# Substitutions in a minibinder against a Fodinibius DUF72 protein

The target is a DUF72 domain-containing protein from Fodinibius, possibly a single domain of it.

Target sequence: MSDLFIGTSGWSYKGWGNFYPKDIPQKDYLKYYIRHFNSVEVNATYYNLPTEKAVRNWKETADDKFHFSVKGHRRITHYNKMKDIDDPLNQYLSRIRRLGESLKTIFWQFPPNFKKNAERLDSFLEKLPEDQQFAFEFRHTSWLDEEVYNLLSDKNAAIVWHSSGKFPNDCTPTADFIYIRFHGLTGYRYNYKKSDLEPWAEIIQKQLEEGQDAQIYFNNPGGNAIESAQMMRNLLS

Starting binder sequence: MESLLRAFAEDLRAIKEEAEDDEEELADWVMDDFAQAVQAYVIEGDVDSKEYRRFVRRMQRILERLGISAEEFRAVVLN

A model of the two together, with the target as the first chain:
Amino acid sequence: MSDLFIGTSGWSYKGWGNFYPKDIPQKDYLKYYIRHFNSVEVNATYYNLPTEKAVRNWKETADDKFHFSVKGHRRITHYNKMKDIDDPLNQYLSRIRRLGESLKTIFWQFPPNFKKNAERLDSFLEKLPEDQQFAFEFRHTSWLDEEVYNLLSDKNAAIVWHSSGKFPNDCTPTADFIYIRFHGLTGYRYNYKKSDLEPWAEIIQKQLEEGQDAQIYFNNPGGNAIESAQMMRNLLS
Amino acid sequence: MESLLRAFAEDLRAIKEEAEDDEEELADWVMDDFAQAVQAYVIEGDVDSKEYRRFVRRMQRILERLGISAEEFRAVVLN
């Protein structure tokens, strides 16, 4: 039976007063969020490696049904672009994998000016532990290519499908799970409509029926990310 | 705060150089970086509203010093 993970990118936004009760402090937001969603995509890890205390707190707050997806660090993806990254990669994995079974996926997002480099991707994939799920989000269309799909498939790494209004999406699966990010059709402030989500729900439902797990995150926090995630969950129920 | 603001400024310079004259690419990349810096600031602790607004204002000033319009980033602060 396939598992469905739905949530938002990040959980702590000041504009989410319609979701969070007025009387709870920000430090309790994750505890509240977990009551409503079974997953979240941690995007702050792009900027800073979290402290051991922060990771311990996330793990302790998570129950056995809640899982994190965690964004890779910008030194690996944006500055070095997978080159000369052994030390920062080992440091990152050593910290993030302390989440243990609460860690579902680590995803690597690359900048839009980074064009296809299959040799570098292949070398990077060889450095990743086999007992961890990984997903890859490319922002340059040159990566939408059979050679890239084959490299990812050989390691059961998912290529990220994303909704943004300006990036083509061929929805070619590369792993036994799918990973989808919703960036808003006009950006972070976009309010997804049910009609925007229905075609995606159809695609996702088909993959679930074929035995693939699904991880789905809404990254329009200035819009209706919470409502979008709830709407998608309803469409897939 | 100060180390994260310094890192943000460094990122913006690098982004601006790599995006060259593509203003749409610049805006998208900067918006991602801004949002993630805000998340990094708030993720490990309880940051009161005054501290949050101060951090966001500091980031907006960095954008302006680098010639990047701060008006488009109000939605990221969500207030």
């Amino acid at each position: 039976m396939s598992d469905l993970f739905i949530g938002t990118s990040g959980w702590s936004y000041k504009g989410w007063g319609n979701f969070y009760p007025k009387d709870i402090p920000q430090k309790d937001y994750l505890k509240y969020y977990i009551r409503h969603f079974n997953s979240v995509e941690v995007n702050a890890t792009y900027y800073n490696l979290p402290t051991e205390k922060a990771v311990r707190n996330w793990k302790e707050t998570a129950d056995d049904k809640f899982h994190f997806s965690v964004k890779g660090h910008r030194r690996i993806t944006h500055y070095n672009k997978m080159k000369d990254i052994d030390d920062p990669l080992n440091q990152y994995l050593s910290r993030i994998r302390r989440l243990g079974e609460s860690l579902k996926t680590i995803f690597w997002q690359f900048p839009p000016n980074f064009k296809k480099n299959a040799e570098r991707l292949d070398s990077f994939l060889e450095k990743l532990p086999e007992d961890q799920q990984f997903a890859f989000e490319f922002r340059h269309t040159s990566w939408l290519d059979e050679e890239v799909y084959n490299l990812l498939s050989d390691k059961n790494a998912a290529i990220v499908w994303h909704s943004s209004g300006k990036f083509p999406n061929d929805c070619t699966p590369t792993a036994d799970f799918i990973y989808i990010r919703f960036h808003g059709l006009t950006g972070y402030r976009y309010n997804y409509k049910k009609s925007d989500l229905e075609p995606w729900a159809e695609i996702i439902q088909k993959q679930l029926e074929e035995g693939q797990d699904a991880q789905i995150y809404f990254n329009n926090p200035g819009g209706n990310a919470i409502e979008s995630a709830q709407m998608m969950r309803n469409l897939l129920s | 705060m100060e180390s994260l603001l310094r890192a943000f400024a460094e990122d913006l310079r690098a982004i601006k150089e790599e995006a060259e004259d593509d203003e749409e690419e610049l805006a998208d990349w900067v918006m991602d970086d801004f949002a993630q810096a805000v998340q990094a600031y708030v993720i490990e602790g309880d940051v009161d509203s005054k501290e949050y607004r101060r951090f966001v204002r500091r980031m907006q000033r960095i954008l302006e010093r680098l010639g990047i319009s701060a008006e488009e980033f109000r939605a990221v602060v969500l207030n």

All structures and binding effects here are computed estimates that await experimental confirmation.

## D11G, E25I and L78F

Compared with the starting design, D11G, E25I and L78F together are computed to weaken binding. In the binder's first helix, D11 forms a salt bridge with target R74 and hydrogen bonds to target Y47 and Y79. Glycine gives these up, a likely cost. Binder I25 rests on target P112 as the glutamate did, while F78 keeps target Y13 but loses P221 and G222. The starting design stays.

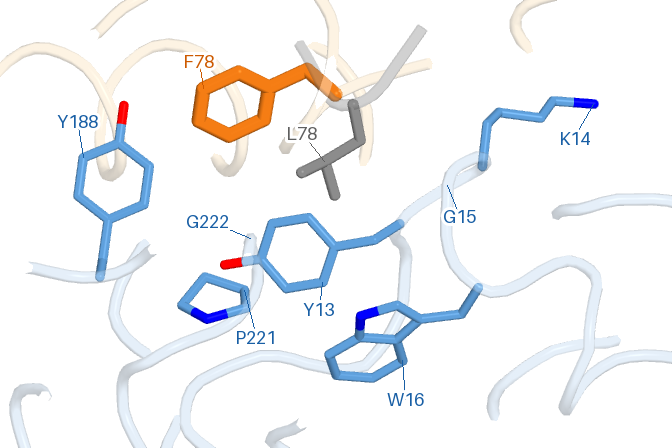
L78F near target Y13, P221 and G222, with the old side chain in gray, the new one in orange and target residues in blue. Only one of the repeated predictions is pictured each time, with dashes for its possible hydrogen bonds; a bond that most other predictions lack is treated as absent in the text.

## Q36A and Y52F

Modelling Q36A with Y52F suggests better binding to the target. In the binder's second helix, alanine at 36 gives up the glutamine's contacts with target N43 and K71 but still lies against Y46 and Y47. A smaller residue may let the helix settle closer, since binder D33 and A40 gain packing. In the third helix, F52 meets target K14 as the tyrosine did. This candidate becomes the best design so far.

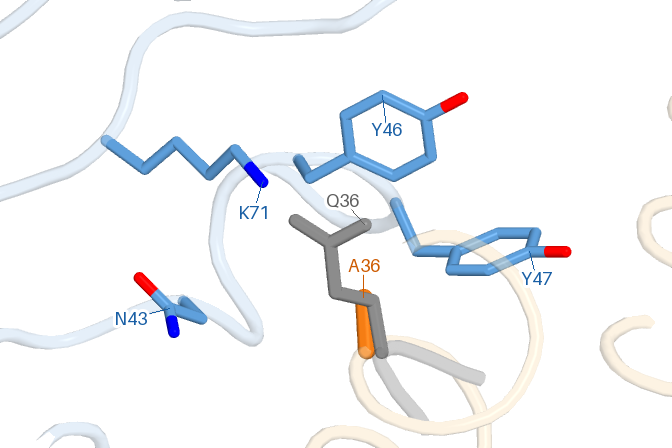
Q36A among target N43, Y46, Y47 and K71.

## D11Y, A14R and M31I

With D11Y, A14R and M31I, the binder is predicted to bind far more weakly than the best design so far. No reliable bound arrangement emerges, so the new contacts are unknown. Tyrosine at 11 removes the charge that paired with target R74, and arginine puts a long cation where alanine met target Y79. Either could be disruptive, as could replacing the methionine that lay against target Y188. The candidate is set aside.

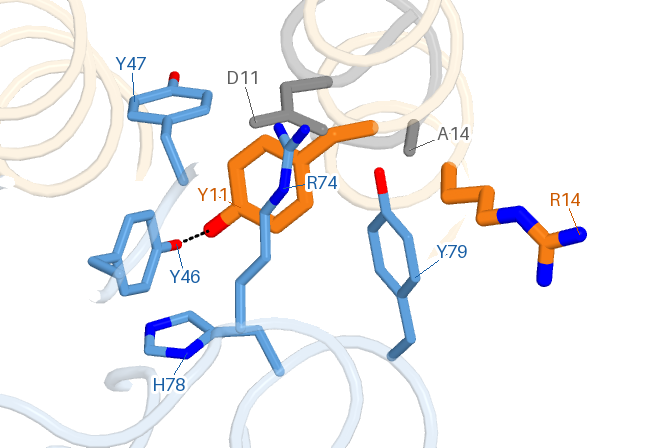
D11Y and A14R near target Y47, R74 and Y79.

## L26I, A35Q and N79D

The predicted outcome of L26I, A35Q and N79D is essentially no change in binding. Binder position 26 has no lasting contact with the target in either form. Glutamine at 35 packs against target Y188, which alanine only grazed, while aspartate at the binder's C-terminus loses the asparagine's hydrogen bond to the backbone of target G15. Gain and loss may cancel, and none of the substitutions is kept.

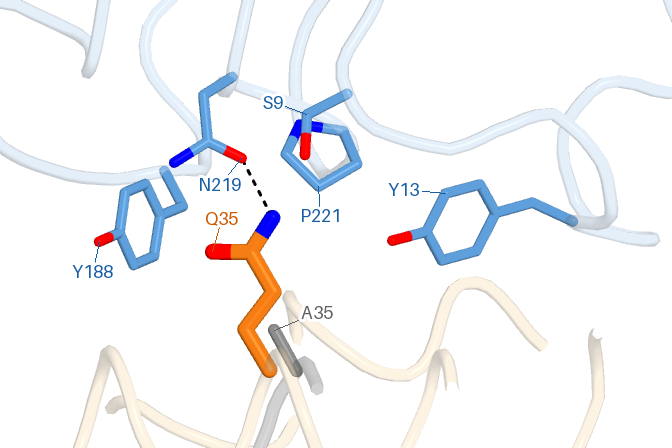
A35Q near target Y13, Y188 and P221.

## D33M, A35F and Q39E

Should the binder carry D33M, A35F and Q39E, its affinity is expected to rise. All three lie on the second helix. Phenylalanine at 35 reaches target Y13, Y188 and P221, ring-shaped residues well suited to an aromatic partner. Glutamate at 39 gains hydrogen bonds to target Y13 and N43 and to the backbone of N43 and A44. Methionine at 33 gives up the aspartate's hydrogen bonds but stays against target Y46.

The added packing and polar bonds plausibly explain the gain, though their shares cannot be separated. This is now the best design so far.

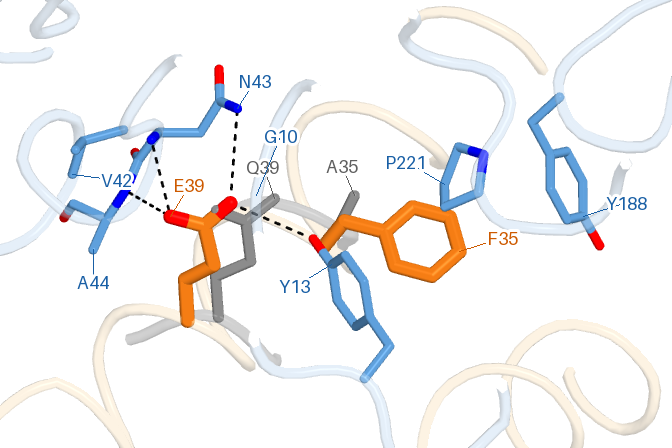
Q39E and A35F among target Y13, N43, A44, Y188 and P221.

## D22N and A37L

For the candidate with D22N and A37L, predicted binding deteriorates. Binder residue 22 sits in a loop and holds no steady target contact either way. Leucine at 37 meets target Y47 just as alanine did, but binder L4 loses that ring and D11 loses its hydrogen bond to target Y46. The extra bulk may unsettle the packing here. Neither substitution is kept.

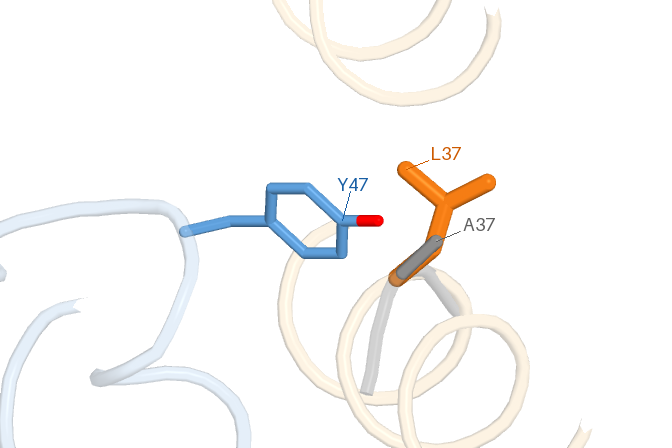
A37L beside target Y47.

## D32Y, A37G and I43A

The computed effect of D32Y, A37G and I43A on binding is strongly negative. Tyrosine at binder position 32 finds target Y188 and N219 but forfeits a salt bridge with R139 and a hydrogen bond to Q109. Binder G37 only brushes target Y47, and A43 retains little of the isoleucine's packing against target A44 and W58. The second helix thus loosens at three points, which probably outweighs the new contacts. The candidate is dropped.

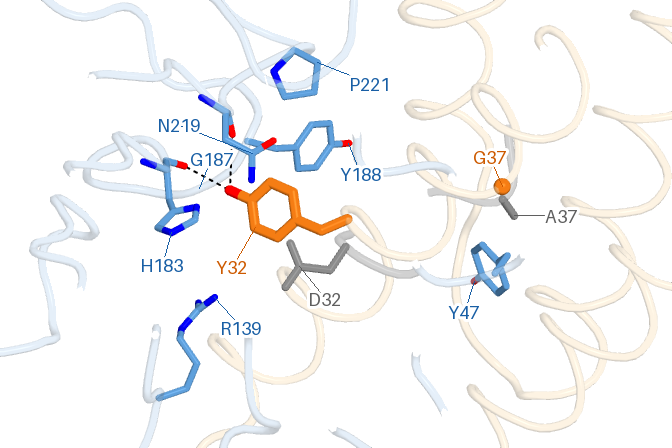
D32Y and A37G with target Y47, R139, Y188 and N219.

## A7V and A40V

Modelling A7V with A40V points to poorer binding. Each valine gains a neighbor: binder V7 adds target R74, and V40 adds target Y47. However, binder D11 loses its hydrogen bond and packing with Y47, and I43 leaves target A44. The branched side chains may crowd out more useful interactions, so both alanines stay.

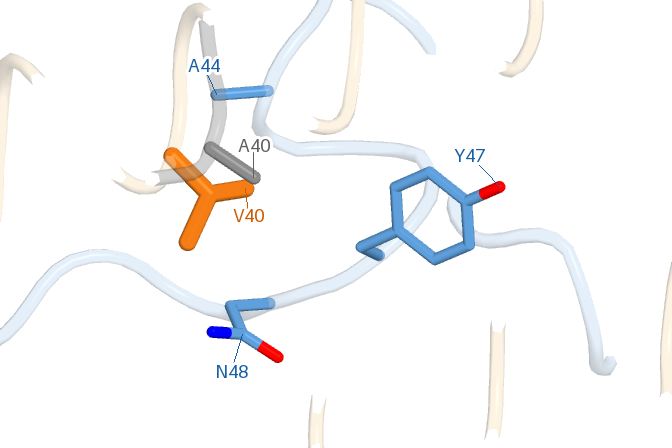
A40V among target A44, Y47 and N48.

## D11N and E18R

With D11N and E18R, the binder is expected to bind much more weakly than the best design so far. Asparagine at 11 still hydrogen-bonds to target Y46 and Y79, but loses Y47 and the salt bridge with R74. Arginine at 18 gives up a hydrogen bond to target N113 and brings positive charge near target K81. Both changes make the first helix less acidic beside basic target residues, a plausible reason for the loss. Neither is kept.

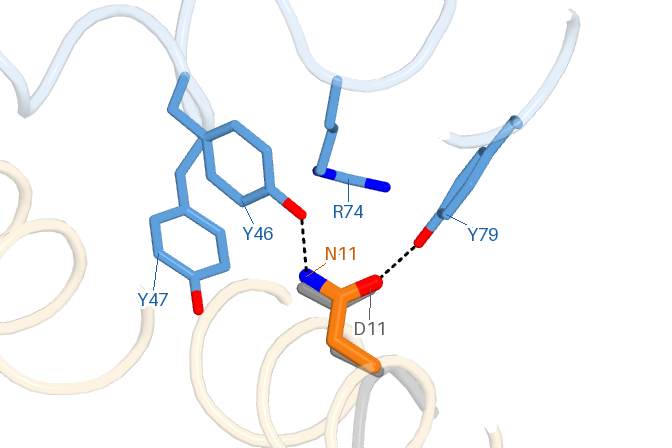
D11N among target Y46, Y47, R74 and Y79.

## W29N, D32Y and M33W

The modelled outcome of W29N, D32Y and M33W is a loss of binding strength. Binder W29 spreads across target H78, P111, P112 and N113, whereas asparagine holds none of them. Binder Y32 again sacrifices target R139, this time bonding to the backbone of H183 and Y188. Binder W33 engages target Y47 instead of Y46, while D11 loses its hydrogen bonds to both. The new contacts apparently fail to compensate, and the candidate is set aside.

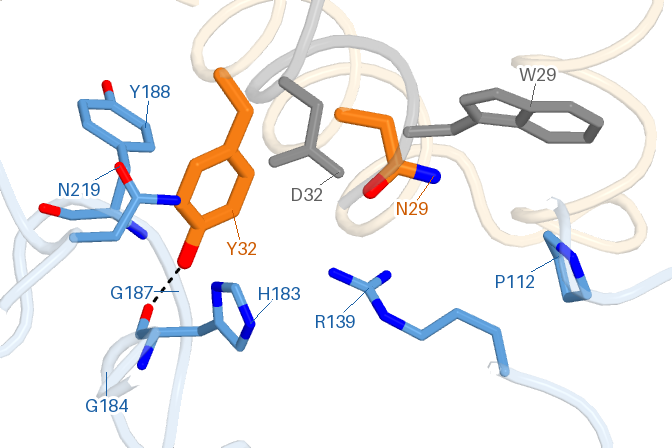
D32Y and W29N with target P112, R139, H183 and Y188.

## D22A, D32S and E39G

Should the binder carry D22A, D32S and E39G, its predicted affinity falls sharply. Loop position 22 remains without a stable contact. Serine at 32 bonds to target K71 but cannot replace the charge pairing with R139. Glycine at 39 erases the hydrogen bonds to target Y13, N43 and A44, and may also destabilize the helix. The loss of both interface carboxylates is the likely cause. The best design so far stands.

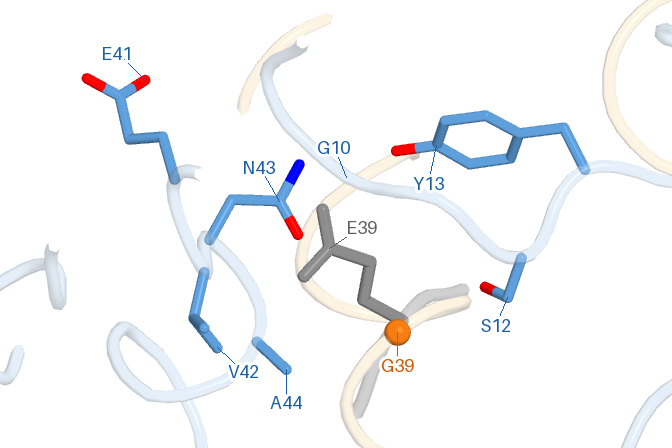
E39G near target S12, Y13, N43 and A44.

## L4F and E44Q

With L4F and E44Q, binding probably deteriorates in the model. Near the binder's N-terminus, phenylalanine meets target N48 rather than the leucine's partner, Y47. In the loop after the second helix, binder E44 bonds to both the side chain and backbone of target T51. Glutamine loses that hold, perhaps because a neutral amide is a weaker acceptor. Neither substitution is retained.

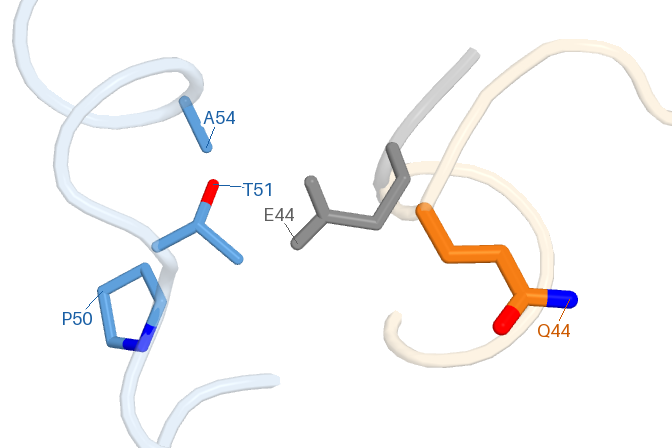
E44Q near target P50, T51 and A54.

## A7D, E18A and N79G

Against the best design so far, A7D, E18A and N79G are computed to favor binding. Aspartate at 7 keeps the contact with target Y47 and adds a salt bridge to R74, which already pairs with binder D11. Alanine at 18 gives up the hydrogen bond to target N113, and the binder's terminal residue only skims target K14 and G15 in either form. The new salt bridge is the most evident explanation, though it is not tested alone. All three are carried forward.

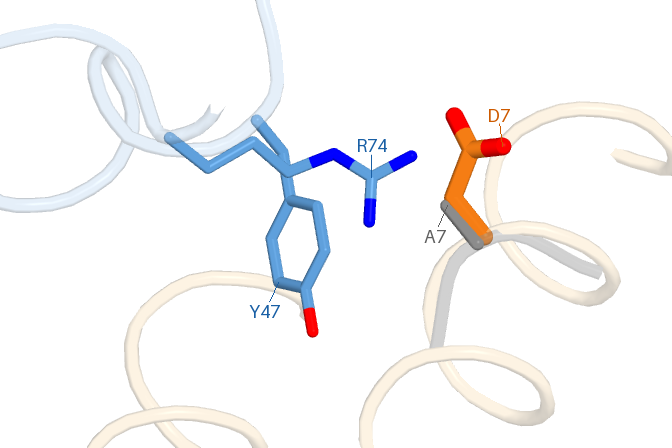
A7D beside target Y47 and R74.

## A27E, F55Y and V76T

Modelling A27E, F55Y and V76T suggests weaker binding. Binder E27 gains a salt bridge with target R189, and position 55 stays out of steady contact. In the fourth helix, T76 preserves the valine's contacts with target Y13, G15 and P221 and adds G222. These contacts do not explain the decline, although binder E39 loses a hydrogen bond to target N43 and I43 loses target A44. The candidate is not adopted.

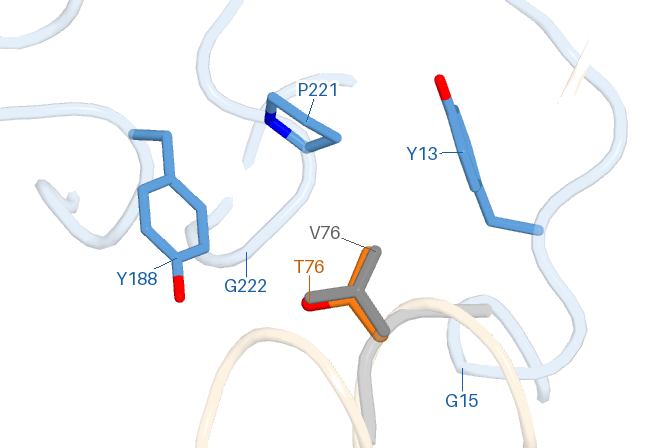
V76T among target Y13, G15, P221 and G222.

## A37L, I43F and E72G

With A37L, I43F and E72G, the binder is predicted to bind far more weakly. Leucine at 37 again coincides with binder D11 losing its bond to target Y46. Phenylalanine at 43 adds target W11 to A44 and W58, but binder E39 loses target Y13, hinting at a shifted helix. Glycine at 72 removes the fourth helix's salt bridge with target R189. Any of these could contribute, and none is kept.

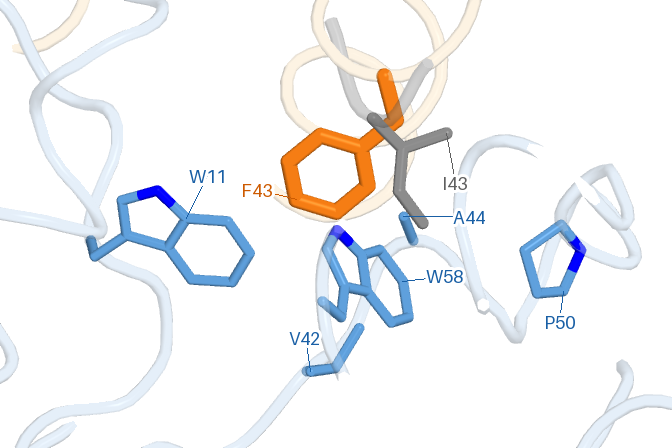
I43F among target W11, A44 and W58.

## E25Q, E39K and E72A

The expected outcome of E25Q, E39K and E72A is a large loss of binding. The model finds no dependable placement for this binder. Lysine at 39 cannot accept hydrogen bonds as glutamate does around target N43 and A44, and alanine at 72 cannot pair with target R189. These seem likelier causes than the milder change at 25, beside target P112. All three glutamates stay.

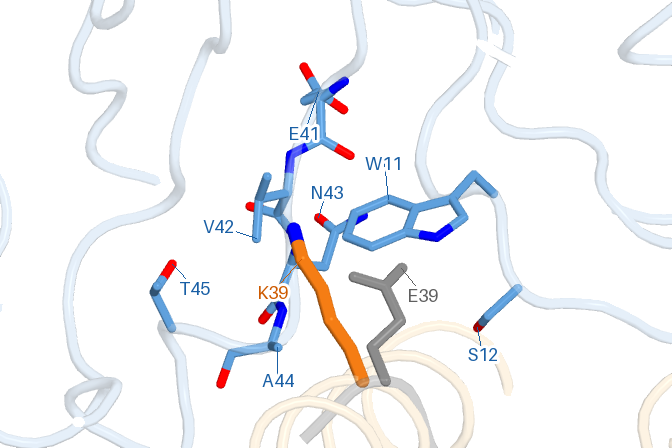
E39K near target V42, N43 and A44, with the variant laid onto the earlier design's pose.

## A37V, I43L and G79L

Should the binder carry A37V, I43L and G79L, its affinity is predicted to drop steeply. Binder V37 still meets target Y47, and L79 makes as little contact as glycine. Leucine at 43 touches target W11 instead of A44 and W58, while binder E39 loses hydrogen bonds to target Y13 and N43. Side-chain shape, beyond hydrophobicity alone, appears to matter along this helix. The candidate is set aside.

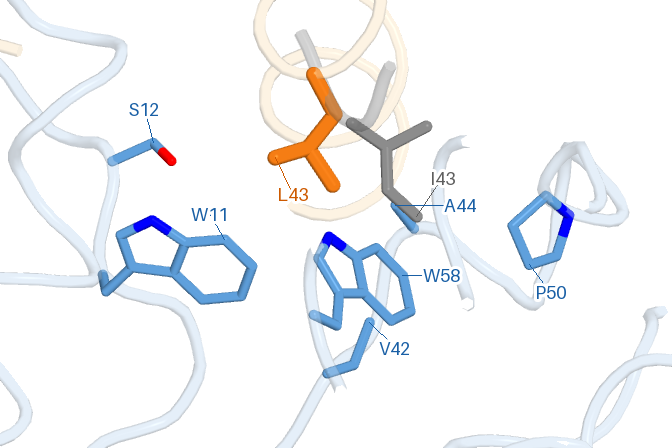
I43L near target W11, A44 and W58.

## What the target asks of a binder

The best design overall carries A7D, E18A, D33M, A35F, Q36A, Q39E, Y52F and N79G. It has a confidently modelled interface and is predicted to bind far better than the starting design.

Final binder sequence: MESLLRDFAEDLRAIKEAAEDDEEELADWVMDMFFAAVEAYVIEGDVDSKEFRRFVRRMQRILERLGISAEEFRAVVLG

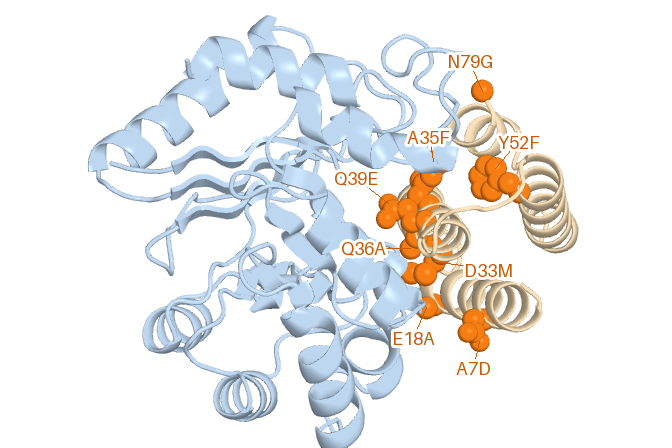
The final complex, with the target in pale blue, the binder in pale orange and side chains that differ from the start as orange spheres.

Because substitutions always come in groups, the preferences at single positions are inferences. The predictions favor well-placed carboxylates on the binder: D7 and D11 at target R74, D32 at R139 and E72 at R189. They also favor binder E39 as a hydrogen-bond acceptor at target Y13, N43 and A44, and binder E44 at target T51.

Among nonpolar residues, they favor large rings where the target offers a broad surface, with binder W29 over target P111 and P112, and F35 against Y13, Y188 and P221. Alanine suits binder positions 36, 37 and 40, along the target's stretch from N43 to N48. Isoleucine suits position 43, against target W58, where alanine, leucine and phenylalanine all appear in candidates predicted to be much weaker.

The predictions argue against removing these carboxylates, placing positive charge at binder positions 18 or 39, and replacing the alanines at 37 or 40 with bulkier residues. Added contacts tend not to help when they come at the expense of the hydrogen bonds made by binder D11 and E39.